# Mutating a minibinder against a PTS EIIA domain

The binder covered a surface formed by a target helix, with hydrophobic side chains set among charged ones, and by several neighboring loops. The target was a PTS EIIA type-2 domain-containing protein from a Planctomycetota bacterium, and the binder had 63 residues.

Target sequence: MKMLGFLSQDAIVTDMKSAAKEDAIKELIQVLVEQGQVSADDQDAILKAVLDREAIGSTGLGDGIAIPHVKDCAQVEGLTGAFGRSSSGIQFDAIDGKPVHLVFLILGGPNTTEEHIQVLRKLAALRMNTHFLRFLRNAEDHQGLVDTIQEMAGSVA

Starting binder: QNYSAKELAEFAYGYFVDPAPKDDPEVLEFEKAISDSKELPESEKKFLKQMLKELFPEVYKNQ

Structure prediction before any mutation:
Amino acid sequence: MKMLGFLSQDAIVTDMKSAAKEDAIKELIQVLVEQGQVSADDQDAILKAVLDREAIGSTGLGDGIAIPHVKDCAQVEGLTGAFGRSSSGIQFDAIDGKPVHLVFLILGGPNTTEEHIQVLRKLAALRMNTHFLRFLRNAEDHQGLVDTIQEMAGSVA
Amino acid sequence: QNYSAKELAEFAYGYFVDPAPKDDPEVLEFEKAISDSKELPESEKKFLKQMLKELFPEVYKNQ
Repeated sequence: MKMLGFLSQDAIVTDMKSAAKEDAIKELIQVLVEQGQVSADDQDAILKAVLDREAIGSTGLGDGIAIPHVKDCAQVEGLTGAFGRSSSGIQFDAIDGKPVHLVFLILGGPNTTEEHIQVLRKLAALRMNTHFLRFLRNAEDHQGLVDTIQEMAGSVA
Repeated sequence: QNYSAKELAEFAYGYFVDPAPKDDPEVLEFEKAISDSKELPESEKKFLKQMLKELFPEVYKNQ
């Protein structure tokens, strides 16, 4: 089952290792490869596409959250993505100048623009919920992250 | 042109999904529509305007 319309429970990283934007995006793409949602042969193309979008304007829009993404990703079907939490923080060039601790990667396959927009609207609403962000950052383990995401996603629907 | 809160949000998030070059008057007109909306919550107005500023920095360079 995909939470928020894109996120599998198995594509959740409880504590990311990366400290910088490019490494963080790469780390999440690697999770999708390990889970079989992205081919290993496609990793570099997907990374480049996400970084090209990110270069237009940072998706680190404040409050410790970033939403790196790309549309028309021929390498996936539907919405595919991953989530990672970083306790130490990631230098993501966020607009508030602060580290990012919560990263939602979204890969939009062909013809998914409307679904993609609705996911981003939901994430923006959850970003403004200080309890949601605090619970994600303080969850004790992977199941705690899963439970938090499922509960809070239901509250914005 | 009058936009609903839903239309304004969907347009702004659409730019976030797929940023494309826009001319300065179009971006500023859209920002004004966001600011003037009576239906959008103030917190969402603030967020959407931050998004436009990040996506179209040249439009806001002299502000």

All structures were computed, and each effect came from comparing predicted interfaces, with nothing measured. Every mutant was built from the running best and compared with it.

## Helix 1 and the target's loops

The first mutant was K6D/F16L/L55Y. Binder F16 lay against target T59, L61, H69 and L120, while K6 and L55 only grazed target R121 and R53, respectively. Predicted binding was about unchanged, so the starting design stayed. D6 formed a salt bridge with target R121 and Y55 hydrogen-bonded to target R53, but L16 no longer reached target T59 or L61. Gains and losses may have cancelled.

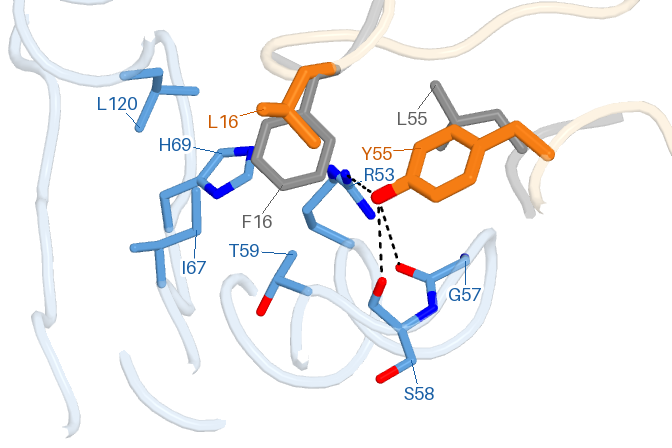
F16L and L55Y near target R53, G57, H69 and L120, with old side chains gray, new ones orange and target residues blue. Only one of the repeated predictions is pictured each time, with dashes for its possible hydrogen bonds; the text follows the consensus of the predictions, so the two can differ.

In A9S/G14R/V17F, the original A9 rested on target R121, G14 hardly met target I117, and V17 touched target K71, H116, I117 and L120. The calculation strongly favored this mutant, which became the running best. S9 hydrogen-bonded to target R121, R14 lay along target I117 and paired with E114, and F17 extended the valine's contacts to target T113. Fuller coverage of the target helix probably helped, though no mutation could be credited individually.

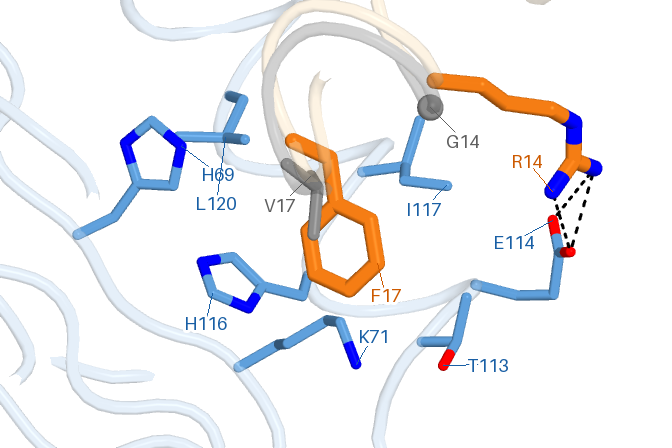
V17F and G14R beside target K71, T113, E114, H116, I117 and L120.

Y13F removed the hydroxyl from a binder ring lying against target R121 and A124. Predicted binding improved, and the mutation was carried forward. F13 kept those neighbors and also reached target L120, suggesting that the less polar ring settled better into this hydrophobic patch.

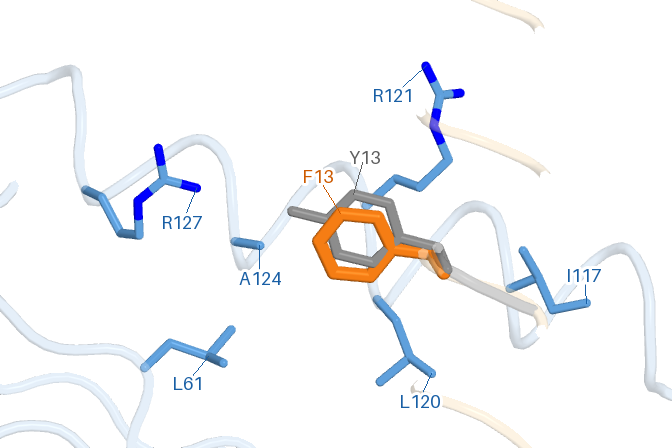
Y13F with target L120, R121 and A124.

## The aromatic center and helix 3

Next came R14N/F16W/L55Y. Binder R14 bridged to target E114, F16 nestled among target T59, L61, I67, H69 and L120, and L55 touched target G57. The calculation heavily disfavored the mutant. It could not be placed reliably, so any explanation was tentative: asparagine gave up the positive charge, and tryptophan may have crowded the site.

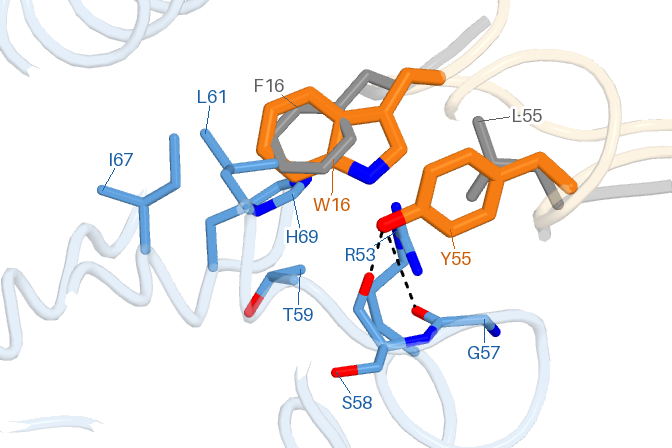
F16W and L55Y near target R53, G57, T59, L61 and H69.

F13Q/F47L/L55F altered binder F13, on target L120, R121 and A124; F47, on target L61, I95 and R127; and L55, on target G57. Predicted binding fell sharply, with no dependable binding arrangement. Removing both existing rings plausibly cost hydrophobic contact, although the ring added at position 55 could also have mattered.

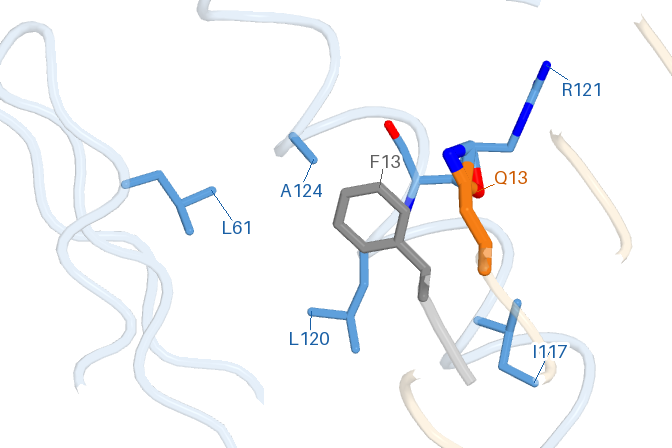
F13Q beside target I117, L120, R121 and A124.

R14S/F16W/L55Y returned to the binder residues touching target E114, the pocket around target L61, and target G57. It too was strongly disfavored by the calculation and lacked a trustworthy placement. Since L55Y had appeared in a neutral mutant, suspicion fell more on W16 or the loss of R14.

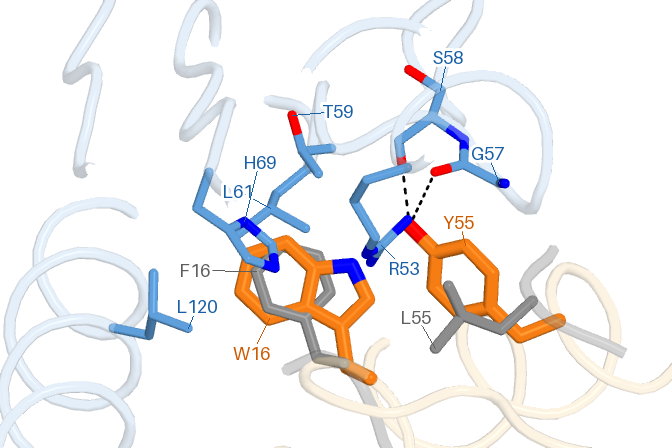
F16W and L55Y with target R53, G57, S58, L61 and H69.

With F13Y/D18W/F47W, larger side chains replaced binder F13 on the target helix, D18 against target K71, and F47 by target L61, I95 and R127. The result was a large reduction in predicted binding, and the model left the binder's position uncertain. Y13 had been accommodated earlier, making the bulky tryptophans likelier causes.

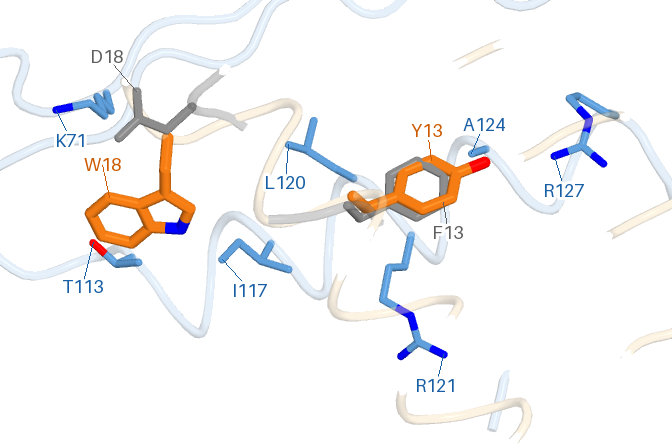
F13Y and D18W near target K71, L120, R121 and A124, with the mutant superimposed on the earlier design's pose.

F13L/R14L/E54D changed the ring on target A124, the partner of target E114, and a glutamate that touched target G57, S58 and I95 and hydrogen-bonded to the S58 backbone. Predicted binding was greatly reduced. L13 lost target A124, L14 kept target I117 without the salt bridge, and D54 retained only target I95. Shorter side chains apparently loosened both binder helices.

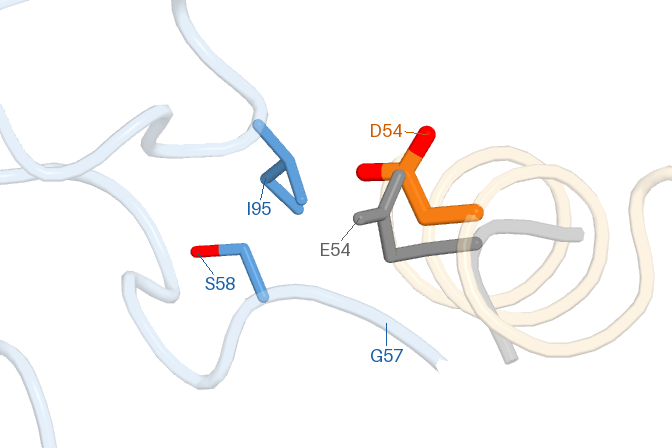
E54D next to target G57, S58 and I95.

## The charged edge around target R121

K6D was then tested alone, replacing a lysine that merely brushed target R121. Predicted binding stayed about level, and the mutation was not kept. D6 made a salt bridge and a backbone hydrogen bond with that arginine, but binder E10 lost some contact with it and sat near the like-charged target E114, perhaps offsetting the gain.

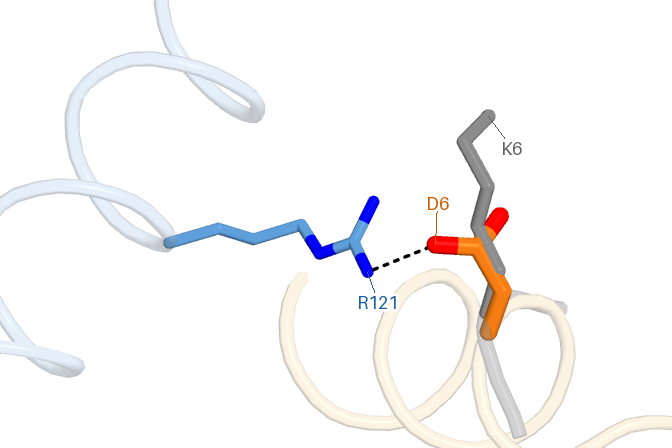
K6D beside target R121.

In K6D/E10Q/E31D, the same lysine changed along with binder E10, which hydrogen-bonded to target Q118 and paired with R121, and E31, which had no consistent target contact. The calculation favored this combination, and all three mutations entered the running best. D6 bridged to target R121, while Q10 hydrogen-bonded to target Q118 and R121. A neutral residue at position 10 may have let D6 help without repulsion from target E114. D31 stayed off the interface, though its contribution was not isolated.

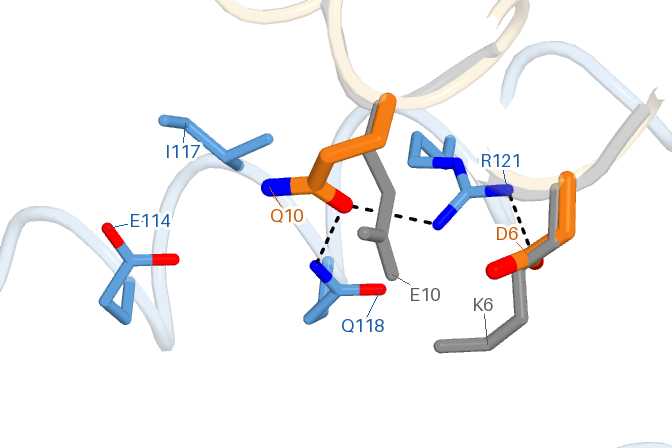
E10Q and K6D with target E114, Q118 and R121.

## Along the target helix and its flanks

F13D/F17S/Q50S replaced the two binder rings on the target helix and a glutamine hydrogen-bonded to the backbone of target I95. Predicted binding dropped steeply. The binder adopted a different pose, with S17 making a backbone hydrogen bond to target R121, and D13 and S50 only skimming target M128 and L61, respectively. Small polar residues probably could not anchor it on the hydrophobic patch.

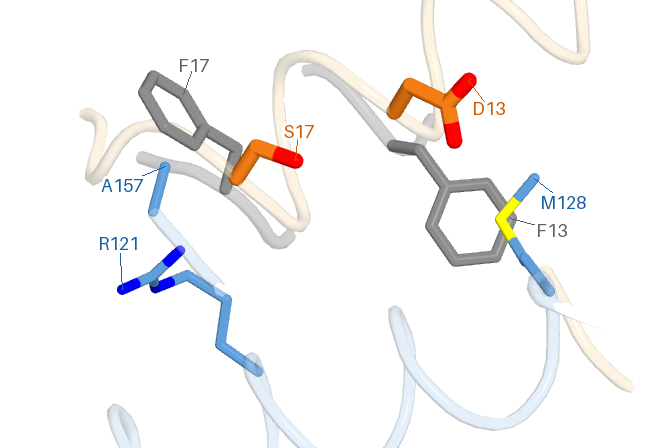
F17S and F13D near target R121, M128 and A157, with the earlier binder superimposed on the mutant's pose.

F17Y added a hydroxyl to the binder ring among target K71, T113, H116, I117 and L120. The calculation showed no clear preference, so F17 remained. Y17 kept those contacts and hydrogen-bonded to target T113, but binder R14 lost its salt bridge to target E114, possibly an even trade.

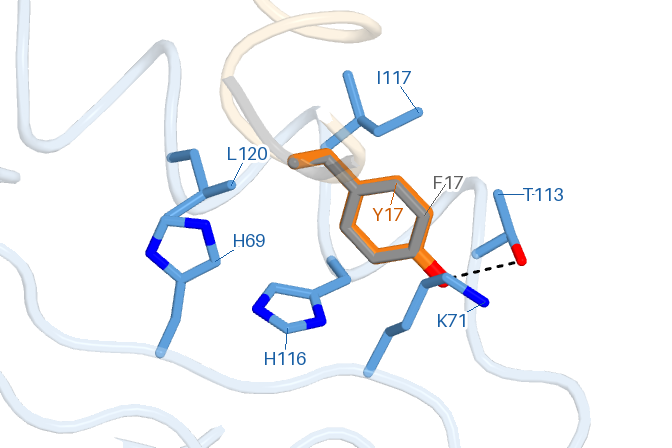
F17Y among target K71, T113, H116, I117 and L120.

The mutant S9T/Q10Y/E54N changed two hydrogen-bonding partners of target R121, plus the glutamate on the target S58 loop, which lay near the like-charged target D93. Predicted binding was essentially unchanged, and the running best stood. T9 rested against target R121, Y10 contacted target E114 and I117, and N54 preserved the hydrogen bond to the target S58 backbone without the charge. Binder R14 again lost its salt bridge, so the new contacts may merely have compensated.

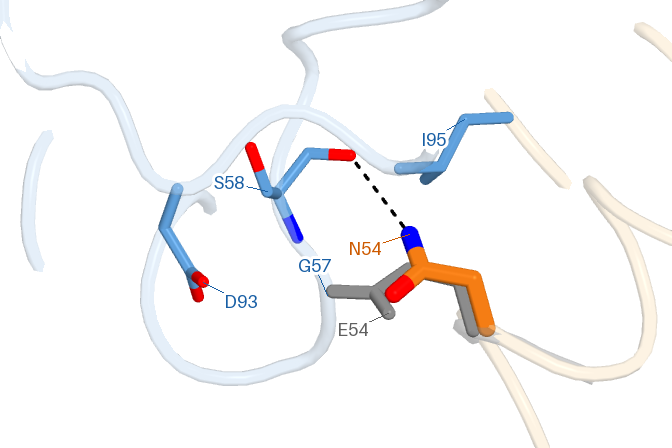
E54N near target G57, S58, D93 and I95.

F13Y/R14K/F17L varied the binder residues on target A124, E114 and H116, respectively. It came out roughly even in the calculation and was not carried forward. Y13 and L17 kept their predecessors' contacts, K14 touched target I117 without bridging to E114, and binder D18 gained a salt bridge with target K71. Neither a ring at position 17 nor the E114 bridge seemed essential.

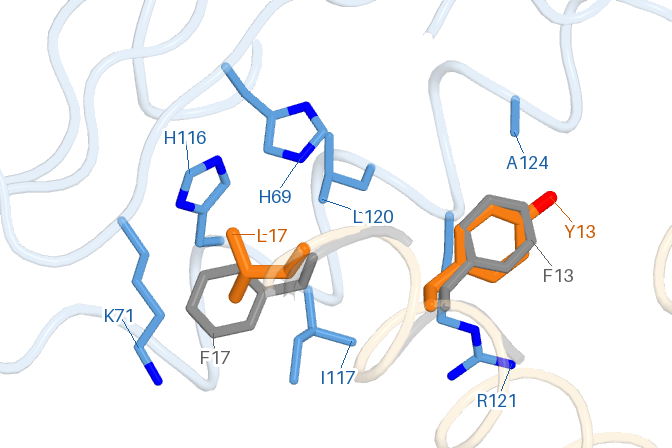
F17L and F13Y with target K71, H116, I117, L120, R121 and A124.

In F17L/E44D/L55Y, the original F17 lay by target H116 and I117, E44 paired with target R127 and touched M128, and L55 met target G57. Predicted binding was far weaker. L17 held its neighbors, but D44 had no stable target contact. Y55 hydrogen-bonded to target R53 and the S58 backbone, while binder E54 lost its own bond to that backbone and binder M51 left target L61. Because F17L and L55Y had each appeared in neutral mutants, shortening E44 was the leading suspect, though the combination could have been responsible.

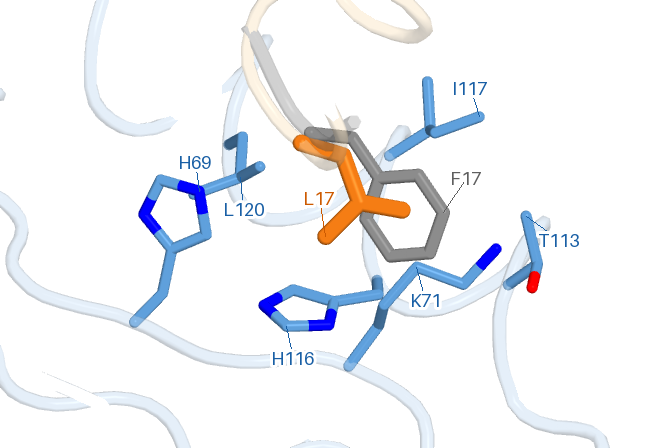
F17L among target H69, K71, T113, H116, I117 and L120.

D6A/F13M/F17K replaced the aspartate paired with target R121 and both rings flanking target L120. The calculation disfavored it. The binder shifted pose: A6 made no lasting contact, M13 moved to target A125 and M128, and K17 formed a backbone hydrogen bond with target R121. Lysine probably suited the hydrophobic site beside target K71 poorly, although its effect was not separated from the others.

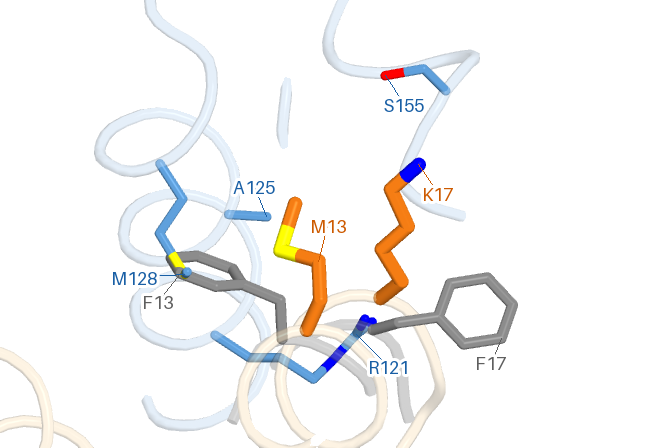
F17K and F13M near target R121, A125, M128 and S155, with the earlier binder superimposed on the mutant's pose.

## The whole interface

The best design overall carried K6D/A9S/E10Q/Y13F/G14R/V17F/E31D. Its interface was confidently modelled, and its predicted binding was much improved over the start.

Final binder: QNYSADELSQFAFRYFFDPAPKDDPEVLEFDKAISDSKELPESEKKFLKQMLKELFPEVYKNQ

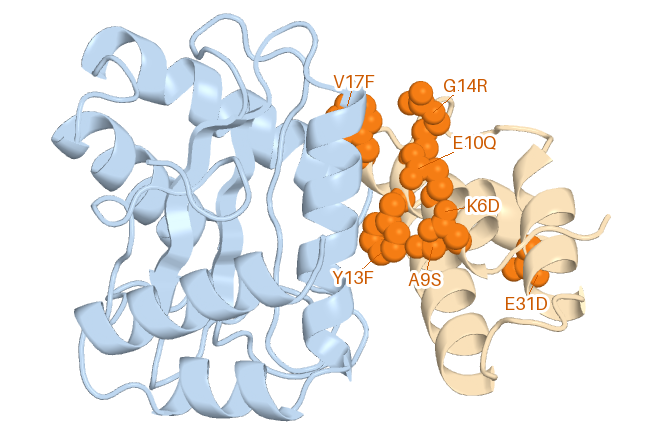
The final complex, with the target pale blue, the binder pale orange and side chains that differ from the start as orange spheres.

The predictions favored a hydrophobic center of binder F13, F16, F17 and F47, covering target L61, I117, L120 and A124. Phenylalanine beat tyrosine at position 13 when compared directly, while position 17 also accommodated tyrosine or leucine.

Around that center, they favored binder D6, S9 and a neutral Q10 facing target R121, and a long side chain at position 14 over target I117. On binder helix 3, the favored design had E44 reaching target R127, and a side chain at position 54, glutamate or comparably asparagine, hydrogen-bonding to the target S58 backbone.

The calculation disfavored mutants with small polar or charged residues at binder positions 13 and 17, tryptophan at 16, 18 or 47, or aspartate at 44 or 54. All of those carried several mutations, so these cautions were less certain for any single position.